Target, a coenzyme F420:L-glutamate ligase-like domain-containing protein from a marine sediment metagenome: MSIFELKKEMNKSVDLPIRVGDIIIVRSALAHVLNHSKLSDPARSRIKEIDKILHESYKNVDVGFLTIENIVIVRDY

Starting antibody Fv, numbered sequentially along each chain: VH: EVQLLESGGGLVQPGGSLRLSCAASGFDIEKNSVSWVRQAPGKGLEWVSAIRKDGGNTYYADSVKGRFTISRDNSKNTLYLQMNSLRAEDTAVYYCAKFTIAQAYWGQGTLVTVSS VL: DIQMTQSPSSLSASVGDRVTITCRASQSISLFLNWYQQKPGKAPKLLIYAALLLQSGVPSRFSGSGSGTDFTLTISSLQPEDFATYYCQQFSSSSPLTFGQGTKVEIK

The two are predicted to dock like this:
Amino acid sequence: MSIFELKKEMNKSVDLPIRVGDIIIVRSALAHVLNHSKLSDPARSRIKEIDKILHESYKNVDVGFLTIENIVIVRDY
Amino acid sequence: EVQLLESGGGLVQPGGSLRLSCAASGFDIEKNSVSWVRQAPGKGLEWVSAIRKDGGNTYYADSVKGRFTISRDNSKNTLYLQMNSLRAEDTAVYYCAKFTIAQAYWGQGTLVTVSS
Amino acid sequence: DIQMTQSPSSLSASVGDRVTITCRASQSISLFLNWYQQKPGKAPKLLIYAALLLQSGVPSRFSGSGSGTDFTLTISSLQPEDFATYYCQQFSSSSPLTFGQGTKVEIK
């Protein structure tokens, strides 16, 4: 596998069925890493971008009358 | 930008009626659940009523059931709270509010005073 | 209905102090808890949502922790603008959304 083929595979997007509650836990872990770890600038920048994508996936889900069963993967971008 | 603006508060005698309005902008009131939350002077926050999106079900705190009616006018993008048979304990600042997983939008509040 | 109990009801603190406020739910609410700050005459302002996550524009001295029934709001170094009343709110179930009774943070 060439370096160009590896880069192409590493940049593929995937659909990931994940609960909003789990996304929130992941974002809390990313905040901890950003605040407490020595990261290279490219790694720090990439983590911040991933965190933004995760936030955008659920931030506008309407609550107030949702049960836990009604909170599922939010993919509306 | 999401904005909520309450109006219609004032002084009323016990047993009287008032209708509160909440003008919404930046979102469609028809496609979003919206709530009324009140705060008596010097007291904490109390959820009062909500209406679900898409002309959906209405919900009320036990303290106001049968006396208060939440409604909306989608053409005016406005939420209403009709308050009947008012009691002294209904005296509060009334907020309209919209909640999502990551956001909470509140109006500025309108004061309702129920006093002889 | 899910009852939310805050502790303490009030506290006195100095600028620079670490302040801890707790909130307990009568049954598990997972991570579905918000923390609000309210100053006199103003609507509540969201500080922490989903128990853990800092709202945009909120200073990093605020943090949230906990899950299930026990939750904590921490202010690592109290500033003059942080003297206010703080509320927790659960949103894990259908109506009603319930609030804690509030914690007033006053200058010592």

The target site comprised strand residue Arg19, helical residues from Val20 to Ser28 and at His55 and Tyr58, and a loop from Lys59 to Ile68. All structures and changes in binding were computed, not measured. The starting design, the first lead, could not be placed reliably on the target.

## Variant 1: heavy-chain 32, 50 and 100

The mutations were heavy-chain asparagine 32 to arginine, alanine 50 to tryptophan and threonine 100 to methionine, all at positions without established contacts. With these in place, the binder was predicted to roughly match the current lead. Its placement remained uncertain, and the lead stayed.

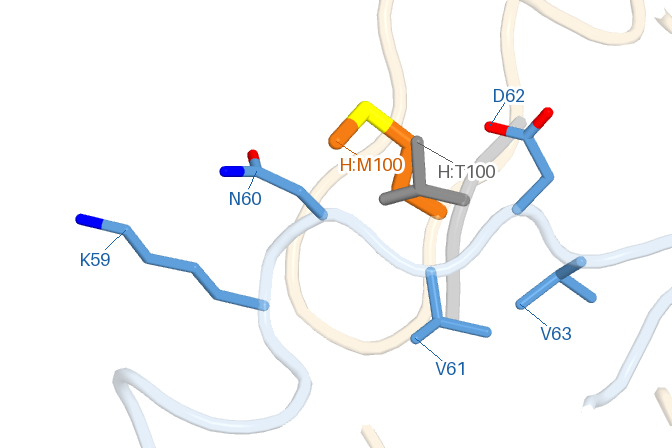
Heavy-chain threonine 100 to methionine beside target Lys59 to Val63, with the old side chain gray, the new one orange and target residues blue. Each close-up shows one of several predicted models, with close polar atoms joined by dashes; the text goes by what most predictions agree on, which may be fewer bonds.

## Variant 2: heavy-chain 101

Heavy-chain isoleucine 101 to valine altered a CDR-H3 residue whose contacts were also unknown. It yielded a binder predicted to grip more firmly, which became the lead. Val101 nestled among target Val20, Tyr58, Val61 and Leu66, forming a backbone hydrogen bond with Val61. Being one carbon smaller probably let it fit this hydrophobic pocket.

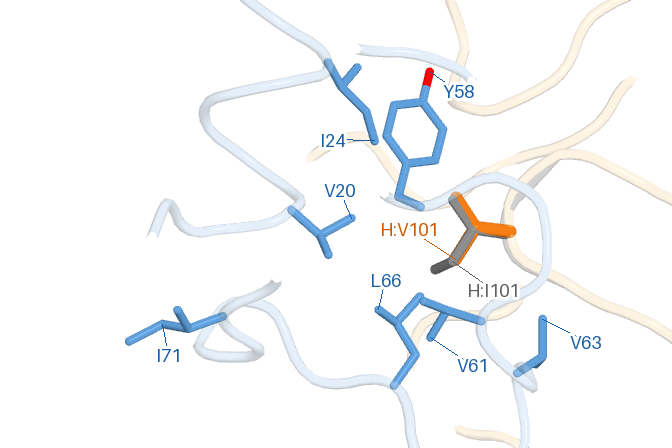
Heavy-chain isoleucine 101 to valine among target Val20, Tyr58, Val61 and Leu66.

## Variant 3: heavy-chain 101

Heavy-chain valine 101 to tryptophan replaced the residue filling that pocket. Binding was expected to fall, and valine stayed. No dependable placement emerged, consistent with a pocket too small for an indole ring.

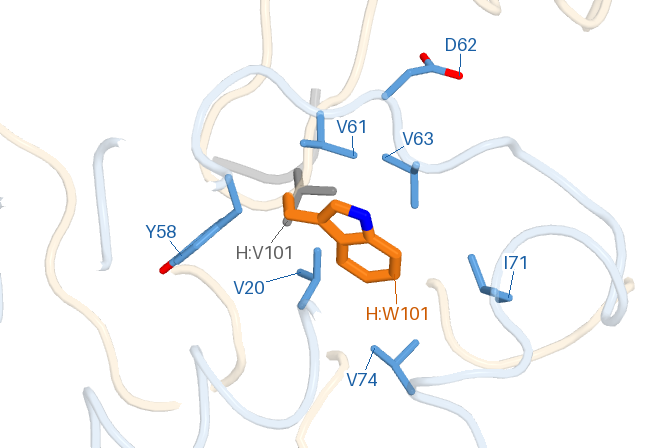
Heavy-chain valine 101 to tryptophan near target Val20, Tyr58 and Val61.

## Variant 4: light-chain 52

Light-chain leucine 52 to isoleucine changed a CDR-L2 residue resting against target Ser28. Predicted binding was worse than the current lead's, so leucine stayed. The binding arrangement became uncertain, which that modest contact does not readily explain.

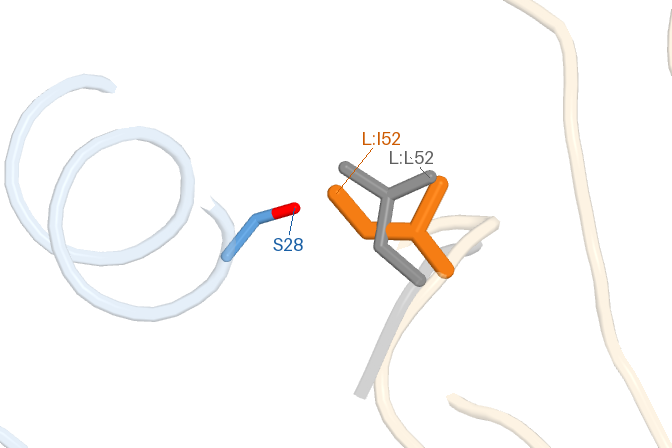
Light-chain leucine 52 to isoleucine beside target Ser28.

## Variant 5: heavy-chain 53, 99 and 102

This variant combined heavy-chain lysine 53 to isoleucine, phenylalanine 99 to tryptophan and alanine 102 to glutamate. The old residues touched target Phe65, Val63, and Tyr58 and Lys59, respectively; the latter two made backbone hydrogen bonds to Val63 and Lys59. Predicted binding went down, and none was kept. The complex was poorly defined, perhaps through crowding in CDR-H3, though no mutation could be singled out.

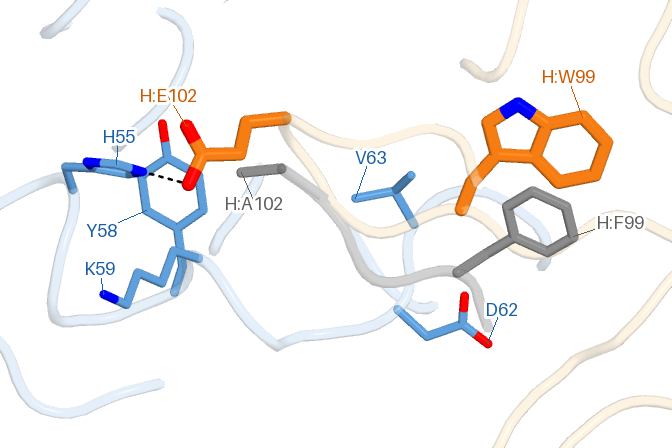
Heavy-chain alanine 102 to glutamate and phenylalanine 99 to tryptophan near target Tyr58, Lys59 and Val63.

## Variant 6: heavy-chain 32 and 102, light-chain 97

Heavy-chain asparagine 32 to proline and alanine 102 to glycine accompanied light-chain leucine 97 to glycine. The asparagine had grazed target Asp62, the alanine met Tyr58 and Lys59, and the leucine brushed Val63. The modelled interface was likely weaker, and the lead stood. Placement was again unreliable; proline and glycine alter backbone flexibility, so any of the three could have unsettled a loop.

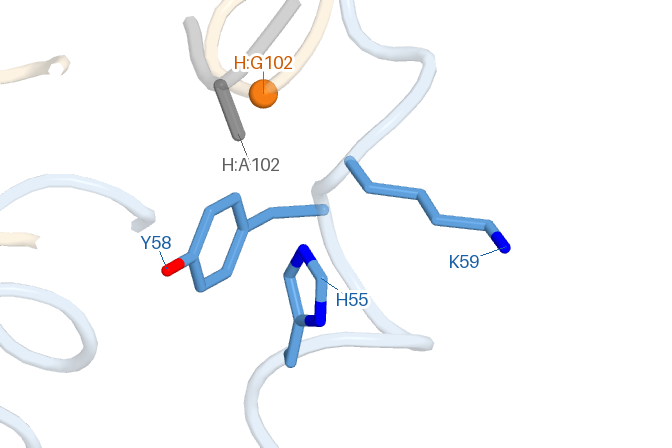
Heavy-chain alanine 102 to glycine near target His55, Tyr58 and Lys59.

## Variant 7: heavy-chain 53

Heavy-chain lysine 53 to glycine removed a CDR-H2 side chain lying against target Phe65. With glycine in place, the binder was predicted to outbind the current lead, and replaced it. Gly53 only skimmed Phe65, so the benefit may have come from shedding bulk or freeing the backbone.

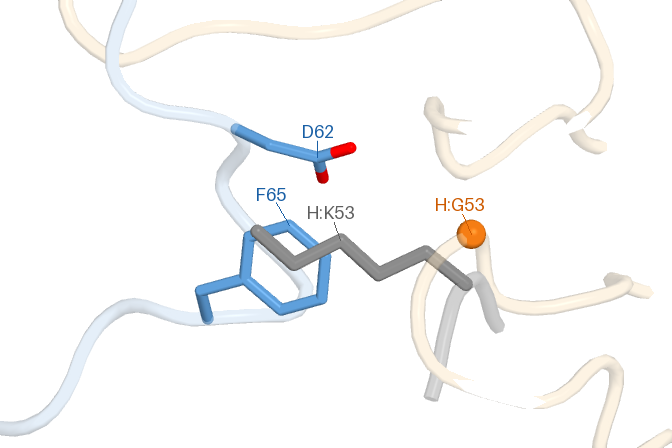
Heavy-chain lysine 53 to glycine near target Asp62 and Phe65.

## Variant 8: heavy-chain 53

Heavy-chain glycine 53 to aspartate added a charge where the binder had skimmed target Phe65. This yielded a far weaker predicted grip, and glycine stayed. No clear placement survived. Aspartate may have both restricted the loop and repelled nearby target Asp62.

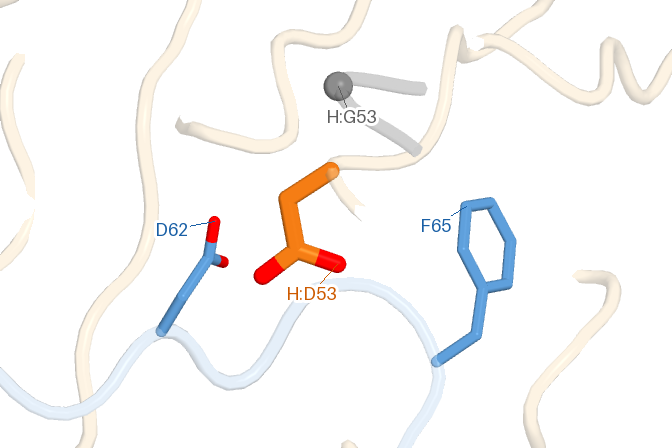
Heavy-chain glycine 53 to aspartate near target Asp62 and Phe65.

## Variant 9: heavy-chain 102

Heavy-chain alanine 102 to arginine lengthened a residue touching target Lys59. Binding was expected to fall sharply, so alanine remained. The binder had no trustworthy position, plausibly because a long, positive side chain suits a tight spot beside lysine poorly.

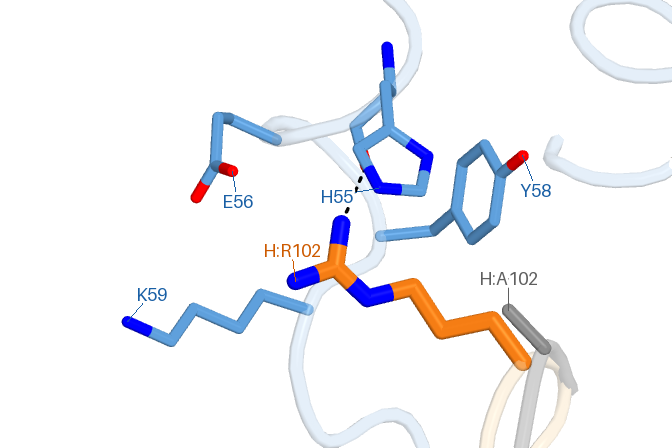
Heavy-chain alanine 102 to arginine near target His55, Glu56, Tyr58 and Lys59.

## Variant 10: light-chain 31

Light-chain leucine 31 to glutamate changed a CDR-L1 residue covering target Ile24 and Ile25. Predicted binding was worse than the current lead's, and the mutation was dropped. Glu31 hardly reached either isoleucine, while light-chain Phe32 lost target Leu66 and light-chain Leu53 lost target Ser28. A carboxylate probably made a poor partner for this greasy helix face.

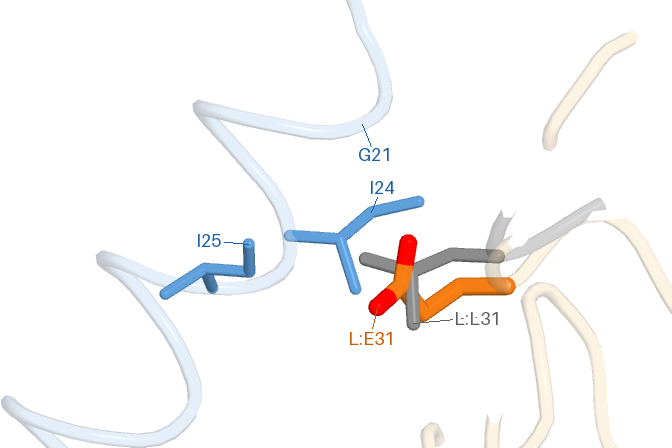
Light-chain leucine 31 to glutamate beside target Gly21, Ile24 and Ile25.

## Variant 11: light-chain 50

Light-chain alanine 50 to isoleucine enlarged a residue set against target Ile24. Predicted binding went down, and alanine stayed. The arrangement became uncertain, suggesting too little room for a branched side chain, even a hydrophobic one.

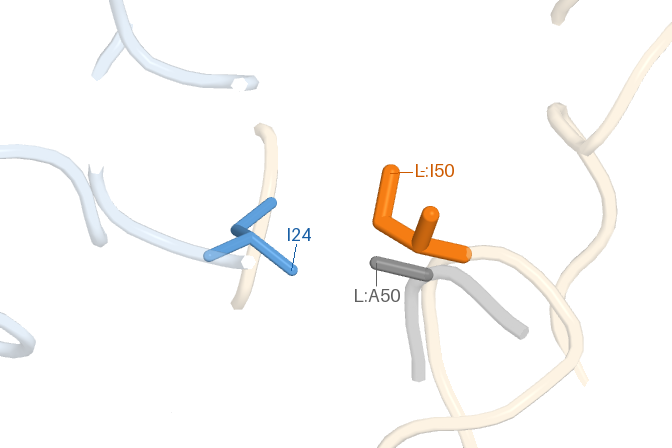
Light-chain alanine 50 to isoleucine beside target Ile24.

## Variant 12: heavy-chain 52

Heavy-chain arginine 52 to tyrosine replaced a residue that hydrogen-bonded to the target's Gly64 backbone and leaned on Phe65. The modelled interface was likely weaker, so arginine remained. Tyr52 touched only Gly64, and target Val63 exchanged light-chain Ser94 for light-chain Leu97 as a partner. Losing the hydrogen bond and the Phe65 contact probably accounted for the decline.

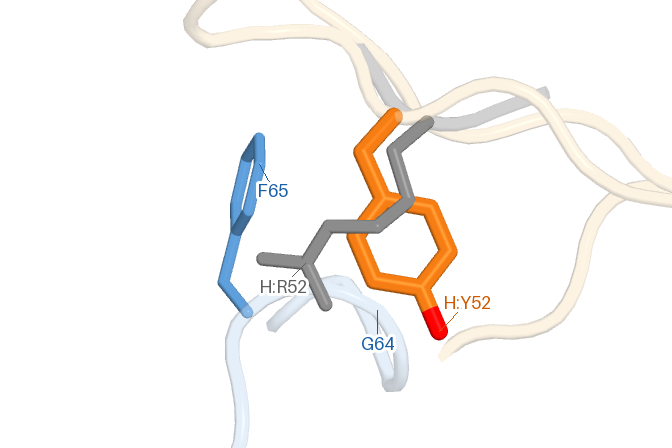
Heavy-chain arginine 52 to tyrosine beside target Gly64 and Phe65.

## Variant 13: light-chain 30

Light-chain serine 30 to aspartate altered a residue just brushing target Ile68. With aspartate in place, the binder was predicted to outbind the current lead and was carried forward. Asp30 made no lasting contact, but light-chain Leu31 gained target Gly21 and light-chain Leu52 gained target Ile24, suggesting an indirect effect.

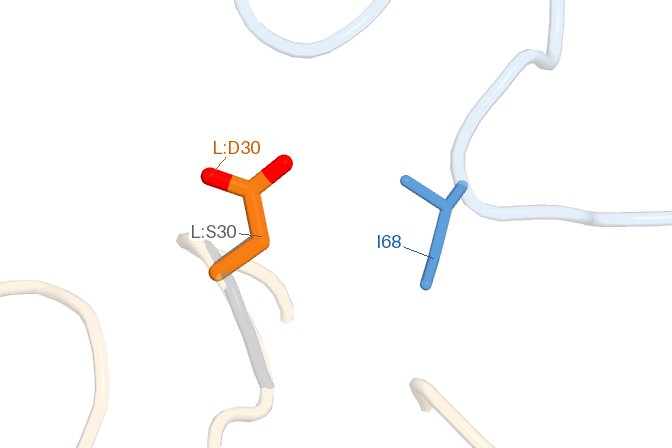
Light-chain serine 30 to aspartate near target Ile68.

## Variant 14: light-chain 94

Light-chain serine 94 to tyrosine changed a CDR-L3 residue touching target Val63. It yielded a firmer predicted grip and became the lead. Tyr94 covered target Val63 and Gly64, while light-chain Asp30 and Phe32 gained target Ile68. The ring probably benefited from lying over a glycine, whose backbone no side chain shields.

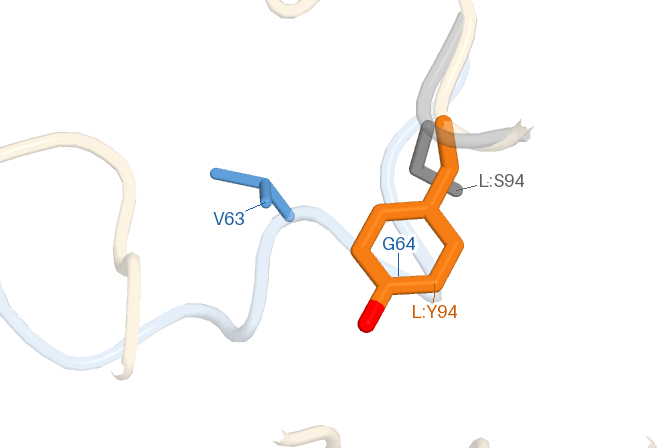
Light-chain serine 94 to tyrosine beside target Val63 and Gly64.

## Variant 15: light-chain 53

Light-chain leucine 53 to phenylalanine replaced a residue contacting target Ile24, Arg27 and Ser28. Binding was expected to fall steeply, and leucine stayed. Phe53 lost Ile24, and the ring apparently shifted the whole interface. Light-chain Phe32 gained target Gly21 and Ile24, and light-chain Tyr49 hydrogen-bonded to target His55. However, heavy-chain Arg52 lost its bond to target Gly64, and light-chain Asp30 and Leu31 lost target Ile68 and Gly21, respectively.

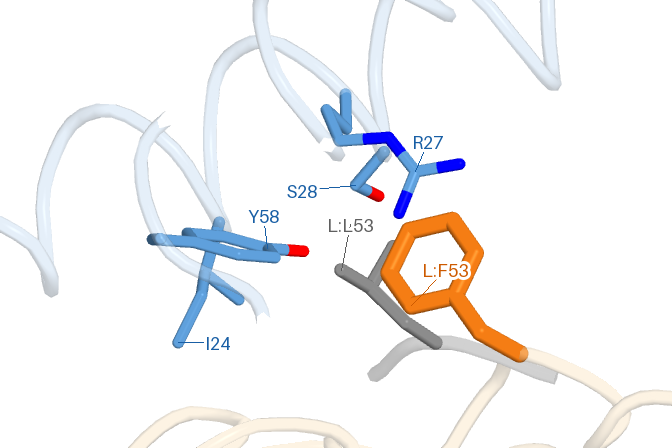
Light-chain leucine 53 to phenylalanine near target Ile24, Arg27, Ser28 and Tyr58.

## Variant 16: light-chain 31, 91 and 95

The mutations were light-chain leucine 31 to valine, phenylalanine 91 to tyrosine and serine 95 to phenylalanine. The leucine had touched target Gly21, Ile24 and Ile25, the phenylalanine Val63 and Leu66, and the serine nothing consistently. Predicted binding was better than the current lead's, and all three were kept.

Val31 retained only target Ile24, Tyr91 preserved both contacts, and Phe95 covered target Val63 and Gly64 as light-chain Tyr94 left Val63. Light-chain Asp30 formed a salt bridge with target Arg19, light-chain Phe32 reached target Val20, and heavy-chain Arg52 settled against target Gly64. Broader aromatic coverage may have helped, but individual contributions could not be separated.

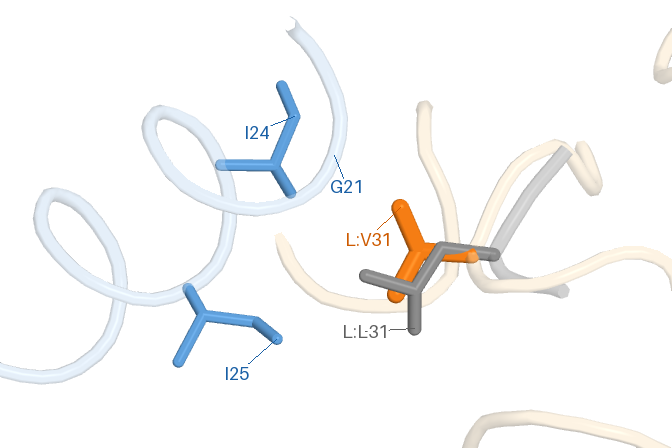
Light-chain leucine 31 to valine beside target Gly21, Ile24 and Ile25.

## The resulting design

Variant 16 was best overall, with a well-defined modelled interface and far better predicted binding than the start. It carried heavy-chain Gly53 and Val101, and light-chain Asp30, Val31, Tyr91, Tyr94 and Phe95.

Final sequence: VH: EVQLLESGGGLVQPGGSLRLSCAASGFDIEKNSVSWVRQAPGKGLEWVSAIRGDGGNTYYADSVKGRFTISRDNSKNTLYLQMNSLRAEDTAVYYCAKFTVAQAYWGQGTLVTVSS VL: DIQMTQSPSSLSASVGDRVTITCRASQSIDVFLNWYQQKPGKAPKLLIYAALLLQSGVPSRFSGSGSGTDFTLTISSLQPEDFATYYCQQYSSYFPLTFGQGTKVEIK

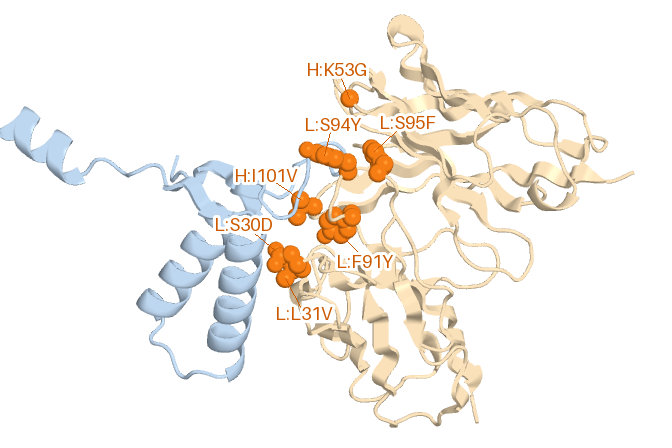
The final complex, target pale blue and binder pale orange, with side chains that differ from the start as orange spheres.

## What the target wants

The predictions favored a CDR-H3 that paired backbones with the target loop: heavy-chain Phe99, Val101 and Ala102 bonded to target Val63, Val61 and Lys59. Heavy-chain 101 needed a compact hydrophobic side chain, and 102 did best as alanine. In CDR-H2, they favored Arg52, which bonded to target Gly64, and glycine at 53.

On the light chain, they favored aromatics at 91, 94 and 95 over target Val63 to Thr67, and aspartate at 30 near target Arg19. The helix face around target Ile24 suited small or medium aliphatic residues at light-chain 31, 50, 52 and 53.

They disfavored extra bulk at heavy-chain 101 and light-chain 50 and 53, charge at heavy-chain 53 and 102 and light-chain 31, and replacing heavy-chain Arg52 with tyrosine or light-chain Leu52 with isoleucine.